Minibinder mutants against the BIG2 domain of the phage T3 minor capsid protein

The surface covered by the binder lay mainly along two stretches of β-strand, one near each end of the target, the BIG2 domain of the minor capsid protein of Enterobacteria phage T3. The 94-residue minibinder ran its N-terminal strand between them, forming backbone hydrogen bonds with both, while two of its helices rested against the target's N-terminal stretch.

Target sequence: TGVTLSQKTMTLVEGASRALTGTVQPSDANQSLSWSSSAEDVAVWEAGKVVAKGVGTADITATTSNG

Starting binder sequence: SHDRARQHTTDPNMPGAVEVVKMFGKAFDKINAVEVLTDKTLKKIFKILDDLLKDIKKAVKPLGKDGKKLLKIAQKAIDDIKEFIAEMFAAENS

Predicted complex (target, then binder):
Amino acid sequence: TGVTLSQKTMTLVEGASRALTGTVQPSDANQSLSWSSSAEDVAVWEAGKVVAKGVGTADITATTSNG
Amino acid sequence: SHDRARQHTTDPNMPGAVEVVKMFGKAFDKINAVEVLTDKTLKKIFKILDDLLKDIKKAVKPLGKDGKKLLKIAQKAIDDIKEFIAEMFAAENS
């Protein structure tokens, strides 16, 4: 299986949010995703959106549940 | 299996920052529409980013010292995005 995010890069001002979704390939596979951030003080994924928390750079990662 | 997106967060209170972030957004709409990273699409993405920097230079020039500060931040972000996308390209083609 594979996963593709709706966006490669984003730039937001602190306090803003933007939708980020993932699609698992193939389309009939389990669509469950685990989300993490390399710097939670900069940005996190919450409820379908990247939320900008503070100045800096963060990578938001989506990982398939069954690897 | 995983995929990742790179987020840059900027201070909205810097003079010109909101407008520059909007300019990044327009460039990213074009970049994020690219589904497959190839030598050709990577070149196109880098040209989009180079043009973005040129446009930012023009937009922030009237801001004097504040514009120079914001330009430095924007240039660093663009360089980082180029490296990030090059890493994705290498990973997809290795």

Every structure and every effect on binding described here was computed, and none was measured. Each mutant was made from the running best, initially the starting binder, and compared with it. All mutations were in the binder.

1. Arg4Lys left predicted affinity about the same. Arginine had formed a salt bridge with target Asp59 and leaned on target Thr61, and lysine did both while adding some packing against Asp59. Either long, positive side chain appeared to suit this acidic spot. Arg4 was retained.

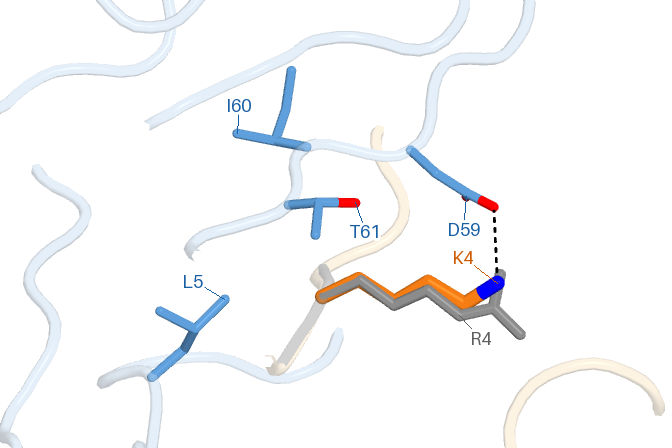
Arg4Lys beside target Asp59 and Thr61, with the old side chain in gray, the new one in orange and target residues in blue. The close-ups each come from a single predicted structure, whose polar contacts are dashed; the text goes by what most predictions agree on, which may be fewer bonds.

2. Ser1Tyr was predicted to weaken binding and was dropped. Serine had hydrogen-bonded to the backbone of target Thr1 and Val3. Tyrosine lay against target Thr1 and Gly2 but gave up those bonds and a backbone bond to target Gly67. Farther away, binder Asn32 and Val34 lost their hydrogen bonds to target Lys8. The bulky ring may have unsettled the end of the strand.

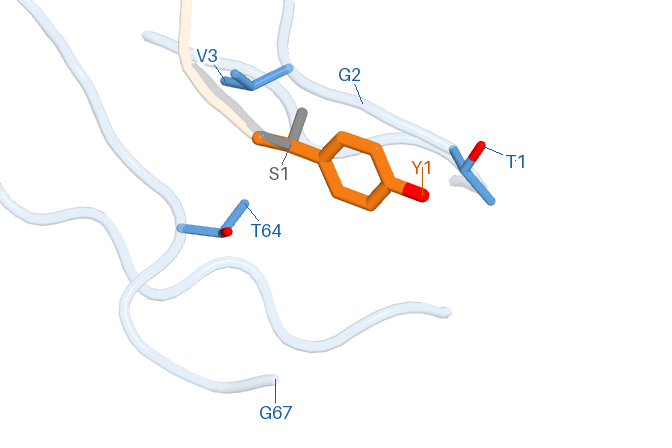
Ser1Tyr with target Thr1, Gly2, Val3, Thr64 and Gly67.

3. Ser1Gln came out level with the running best in the prediction. Glutamine also lacked serine's side-chain bonds, but it packed against target Thr1 and Thr64 and preserved the backbone pairing with target Thr64 and Gly67. Taken with the tyrosine result, this suggested that the pairing mattered more than the serine hydroxyl. Ser1 stayed.

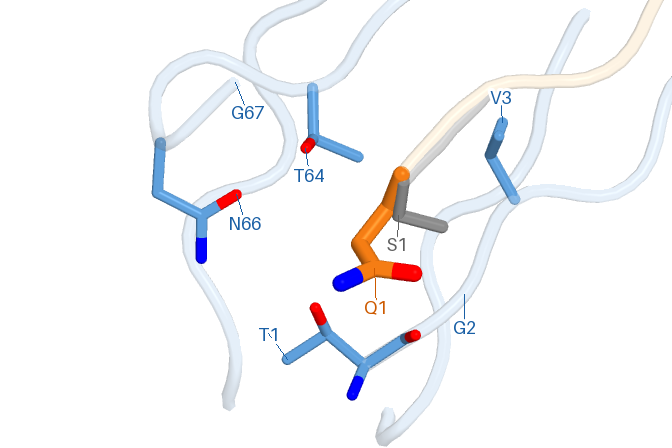
Ser1Gln with target Thr1, Val3, Thr64 and Gly67.

4. With Ala5Asn, predicted affinity was much lower, and alanine was kept. Its methyl group had touched target Leu20 while its backbone paired with target Ile60. The mutant could not be placed reliably on the target, so its contacts were unknown. A larger, polar amide plausibly fitted poorly against this hydrophobic spot.

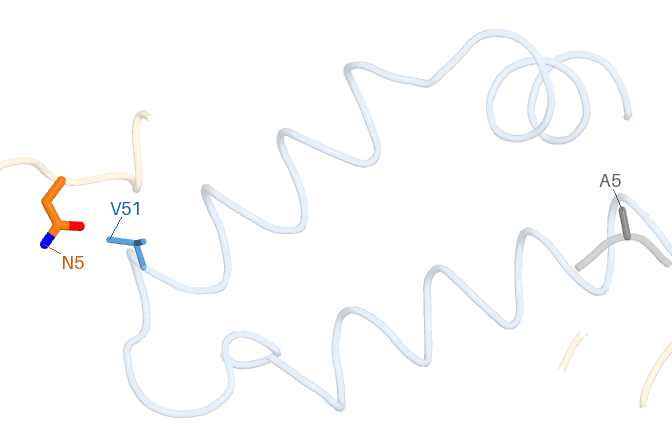
Ala5Asn with target Val51, the previous binder superimposed on the mutant's pose.

5. Arg6Met fell far behind in the prediction and was discarded. Arginine had rested on target Thr57 and, like binder Arg4, formed a salt bridge with target Asp59. Methionine offers a long side chain but no charge. Loss of the salt bridge was therefore a likely cause, although the modelled complex was too uncertain to confirm it.

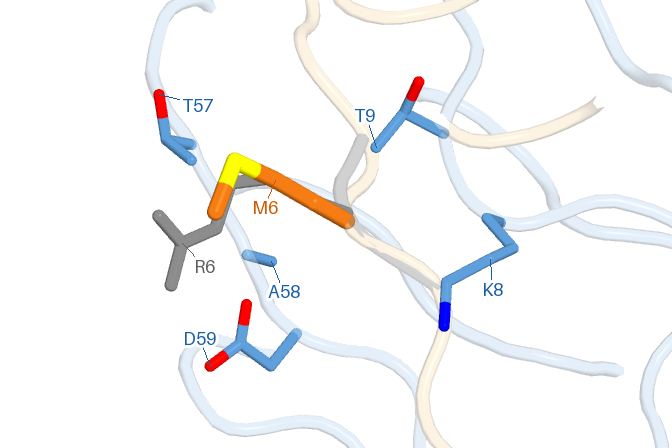
Arg6Met near target Lys8, Thr57 and Asp59.

6. Thr9Phe was predicted to weaken binding greatly, leaving the running best unchanged. The binder's threonine had nestled among target Glu14, Ala52, Gly54 and Val55 and hydrogen-bonded to the backbone of target Val42. No dependable binding arrangement emerged for the mutant. Phenylalanine has no hydroxyl and was probably too large for the space.

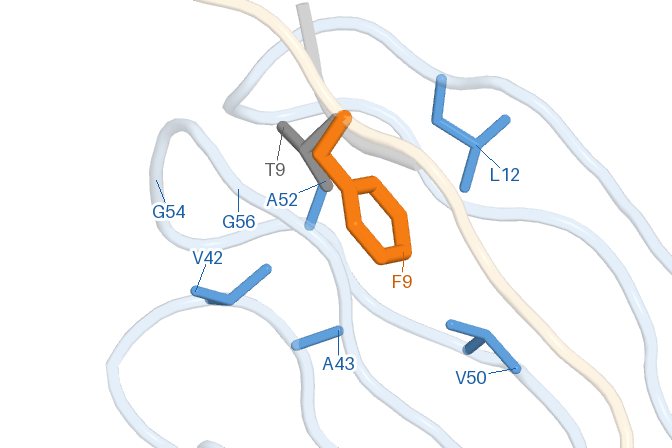
Thr9Phe among target Leu12, Val42, Ala52, Gly54 and Gly56.

7. Ala5Thr gave much lower predicted affinity and was set aside. As with asparagine, the binder's position was too doubtful for contacts to be read. Threonine generally favors β-strands, so the result suggested that the space by target Leu20 tolerated little extra bulk or polarity. The two mutants at this position could not separate those explanations.

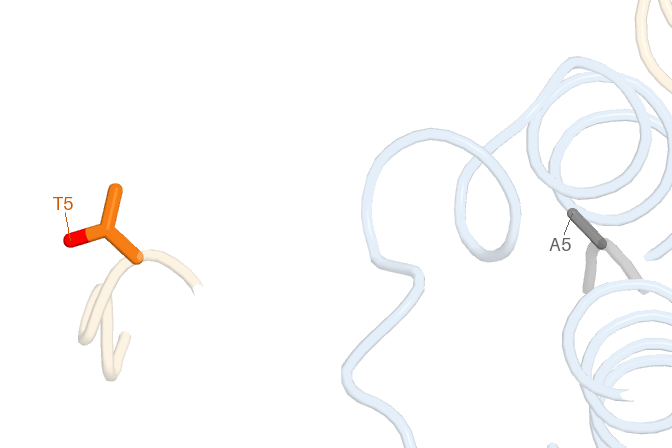
Ala5Thr, with the previous binder overlaid on the mutant's pose.

8. Gln7Val came out far ahead in the prediction and became the running best. Glutamine had held a polar amide among the hydrophobic target residues Met10, Leu12, Ala43 and Val50. Valine touched only Val50 of these and kept the backbone pairing with target Ala58. Nearby, binder Thr9 lost some packing and shifted its side-chain hydrogen bonding from the backbone of target Val42 to that of Gly54 and Gly56. The gain probably came from putting a nonpolar, strand-favoring residue where an amide had been costly to bury.

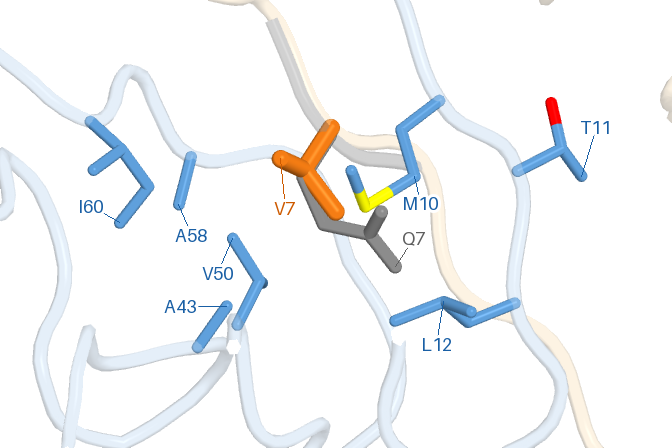
Gln7Val among target Met10, Leu12, Ala43 and Val50.

9. Thr10Met was predicted to strengthen binding and was carried forward with Val7. Both residues paired through their backbones with target Leu12 and Glu14, and methionine made no new side-chain contact. The contacts did not explain the improvement.

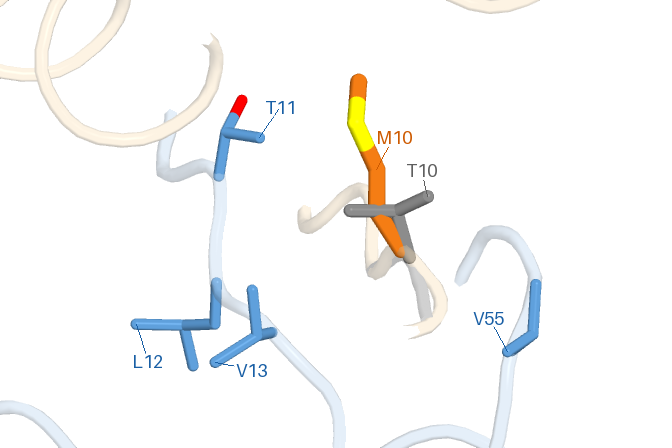
Thr10Met near target Thr11, Leu12, Val13 and Val55.

10. Arg6Thr lowered predicted affinity sharply, so arginine remained. Threonine maintained the backbone pairing with target Lys8 and Met10, but it packed against target Thr9 instead of Thr57 and offered target Asp59 a hydrogen bond in place of the salt bridge. Binder Ala5 also lost touch with target Leu20. Both neutral replacements had now fared poorly, pointing to a need for arginine's charge, perhaps together with its reach.

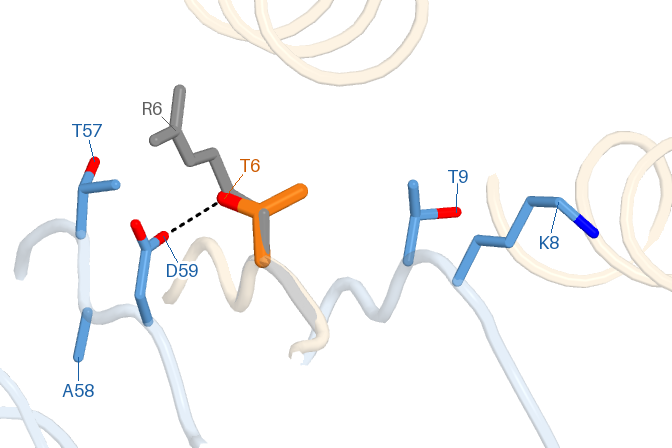
Arg6Thr beside target Thr9, Thr57 and Asp59.

11. Arg4Lys, now in the binder carrying Val7 and Met10, made no appreciable difference to predicted affinity. Lysine again preserved the salt bridge to target Asp59 and the contact with target Thr61. Binder Asn32 and Val34 lost their hydrogen bonds to target Lys8 at no evident net cost, which made the same losses a less likely explanation for Ser1Tyr. The mutation was not adopted.

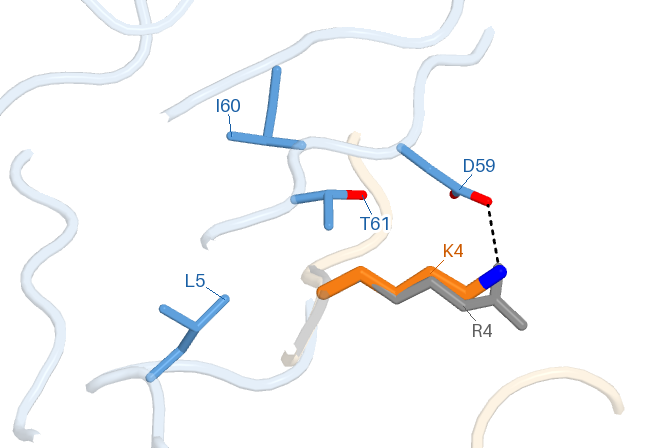
Arg4Lys with target Leu5, Asp59, Ile60 and Thr61.

12. His8Phe came out behind in the prediction, and histidine stayed. Each ring lay against target Thr57, and the backbone pairing with target Met10 and Leu12 persisted. Some contacts came and went elsewhere without clearly accounting for the result. Histidine's smaller, polar ring may simply have been the better neighbor for a threonine.

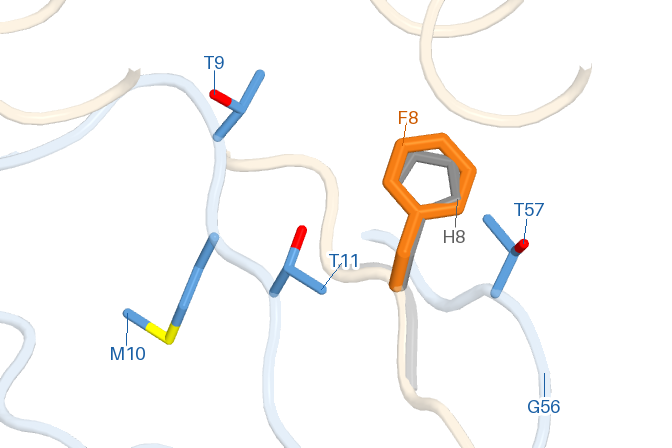
His8Phe near target Thr9, Met10, Thr11 and Thr57.

13. Predicted affinity was essentially unchanged by Asp3Asn. Aspartate had packed against target Val3 and Leu5 and hydrogen-bonded to the Leu5 backbone. Asparagine kept the Val3 contact and directed its side-chain bond to the backbone of target Ala62. Binder His2 gained a backbone bond to target Leu5 while binder Ser1 lost bonds to target Thr1 and Thr64, changes that may have offset each other. The running best kept Asp3.

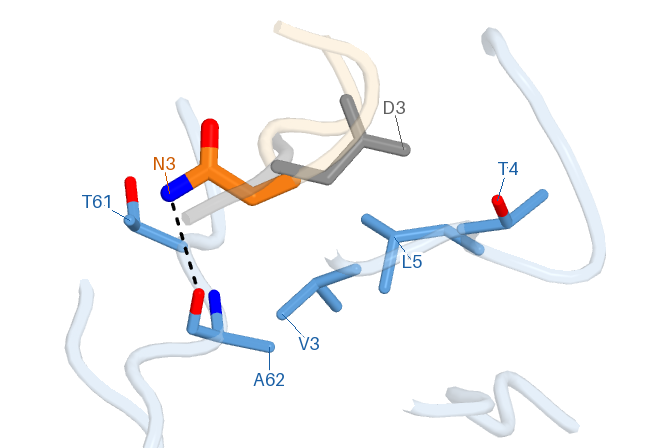
Asp3Asn with target Val3, Leu5 and Ala62.

14. Asp3Asn and Phe28Asp together gave higher predicted affinity, and both entered the running best. Here Asn3 packed against target Val3 and Leu5 and bonded to the Val3 backbone. In the binder's first helix, Phe28 had covered target Thr9, Met10 and Thr11. Asp28 still touched target Thr9 and hydrogen-bonded to both the backbone and the side chain of target Thr11, while binder Ile85 gained contact with target Lys8. Since Asp3Asn alone had been neutral, the bonds from Asp28 were a plausible source of the gain. Phe28Asp was not tried alone, however, so both mutations may have been needed.

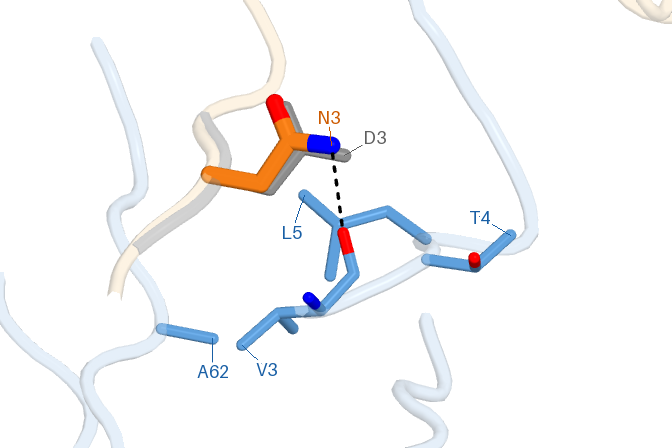
Asp3Asn in the double mutant, with target Val3, Thr4, Leu5 and Ala62.

The best design overall carried Asp3Asn, Gln7Val, Thr10Met and Phe28Asp. It came out far ahead of the starting binder in the prediction, and its interface was modelled with confidence.

Final binder sequence: SHNRARVHTMDPNMPGAVEVVKMFGKADDKINAVEVLTDKTLKKIFKILDDLLKDIKKAVKPLGKDGKKLLKIAQKAIDDIKEFIAEMFAAENS

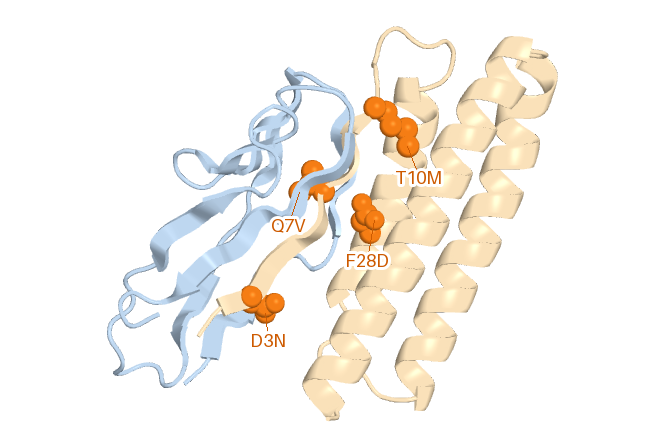
The final complex, with the target in pale blue, the binder in pale orange and the side chains that differ from the start as orange spheres.

Against this target, the predictions favored a binder strand paired along both edges, with side chains matched to two different environments. On one face, they favored tiny Ala5 against target Leu20, compact and nonpolar Val7 against target Val50, and small, hydroxyl-bearing Thr9 beside target Ala52. On the other face, they favored positive charge near target Asp59, with arginine at binder position 6 and either arginine or lysine at position 4, and histidine over phenylalanine at position 8.

Elsewhere in the binder, methionine was preferred to threonine at position 10 for no visible reason, and a hydrogen-bonding aspartate at position 28 suited target Thr11, at least alongside binder Asn3. Position 1 accepted serine or glutamine but did worse with tyrosine. The changes to avoid, judging by the largest predicted losses, were a larger polar residue at position 5, a neutral residue at position 6 and an aromatic ring at position 9.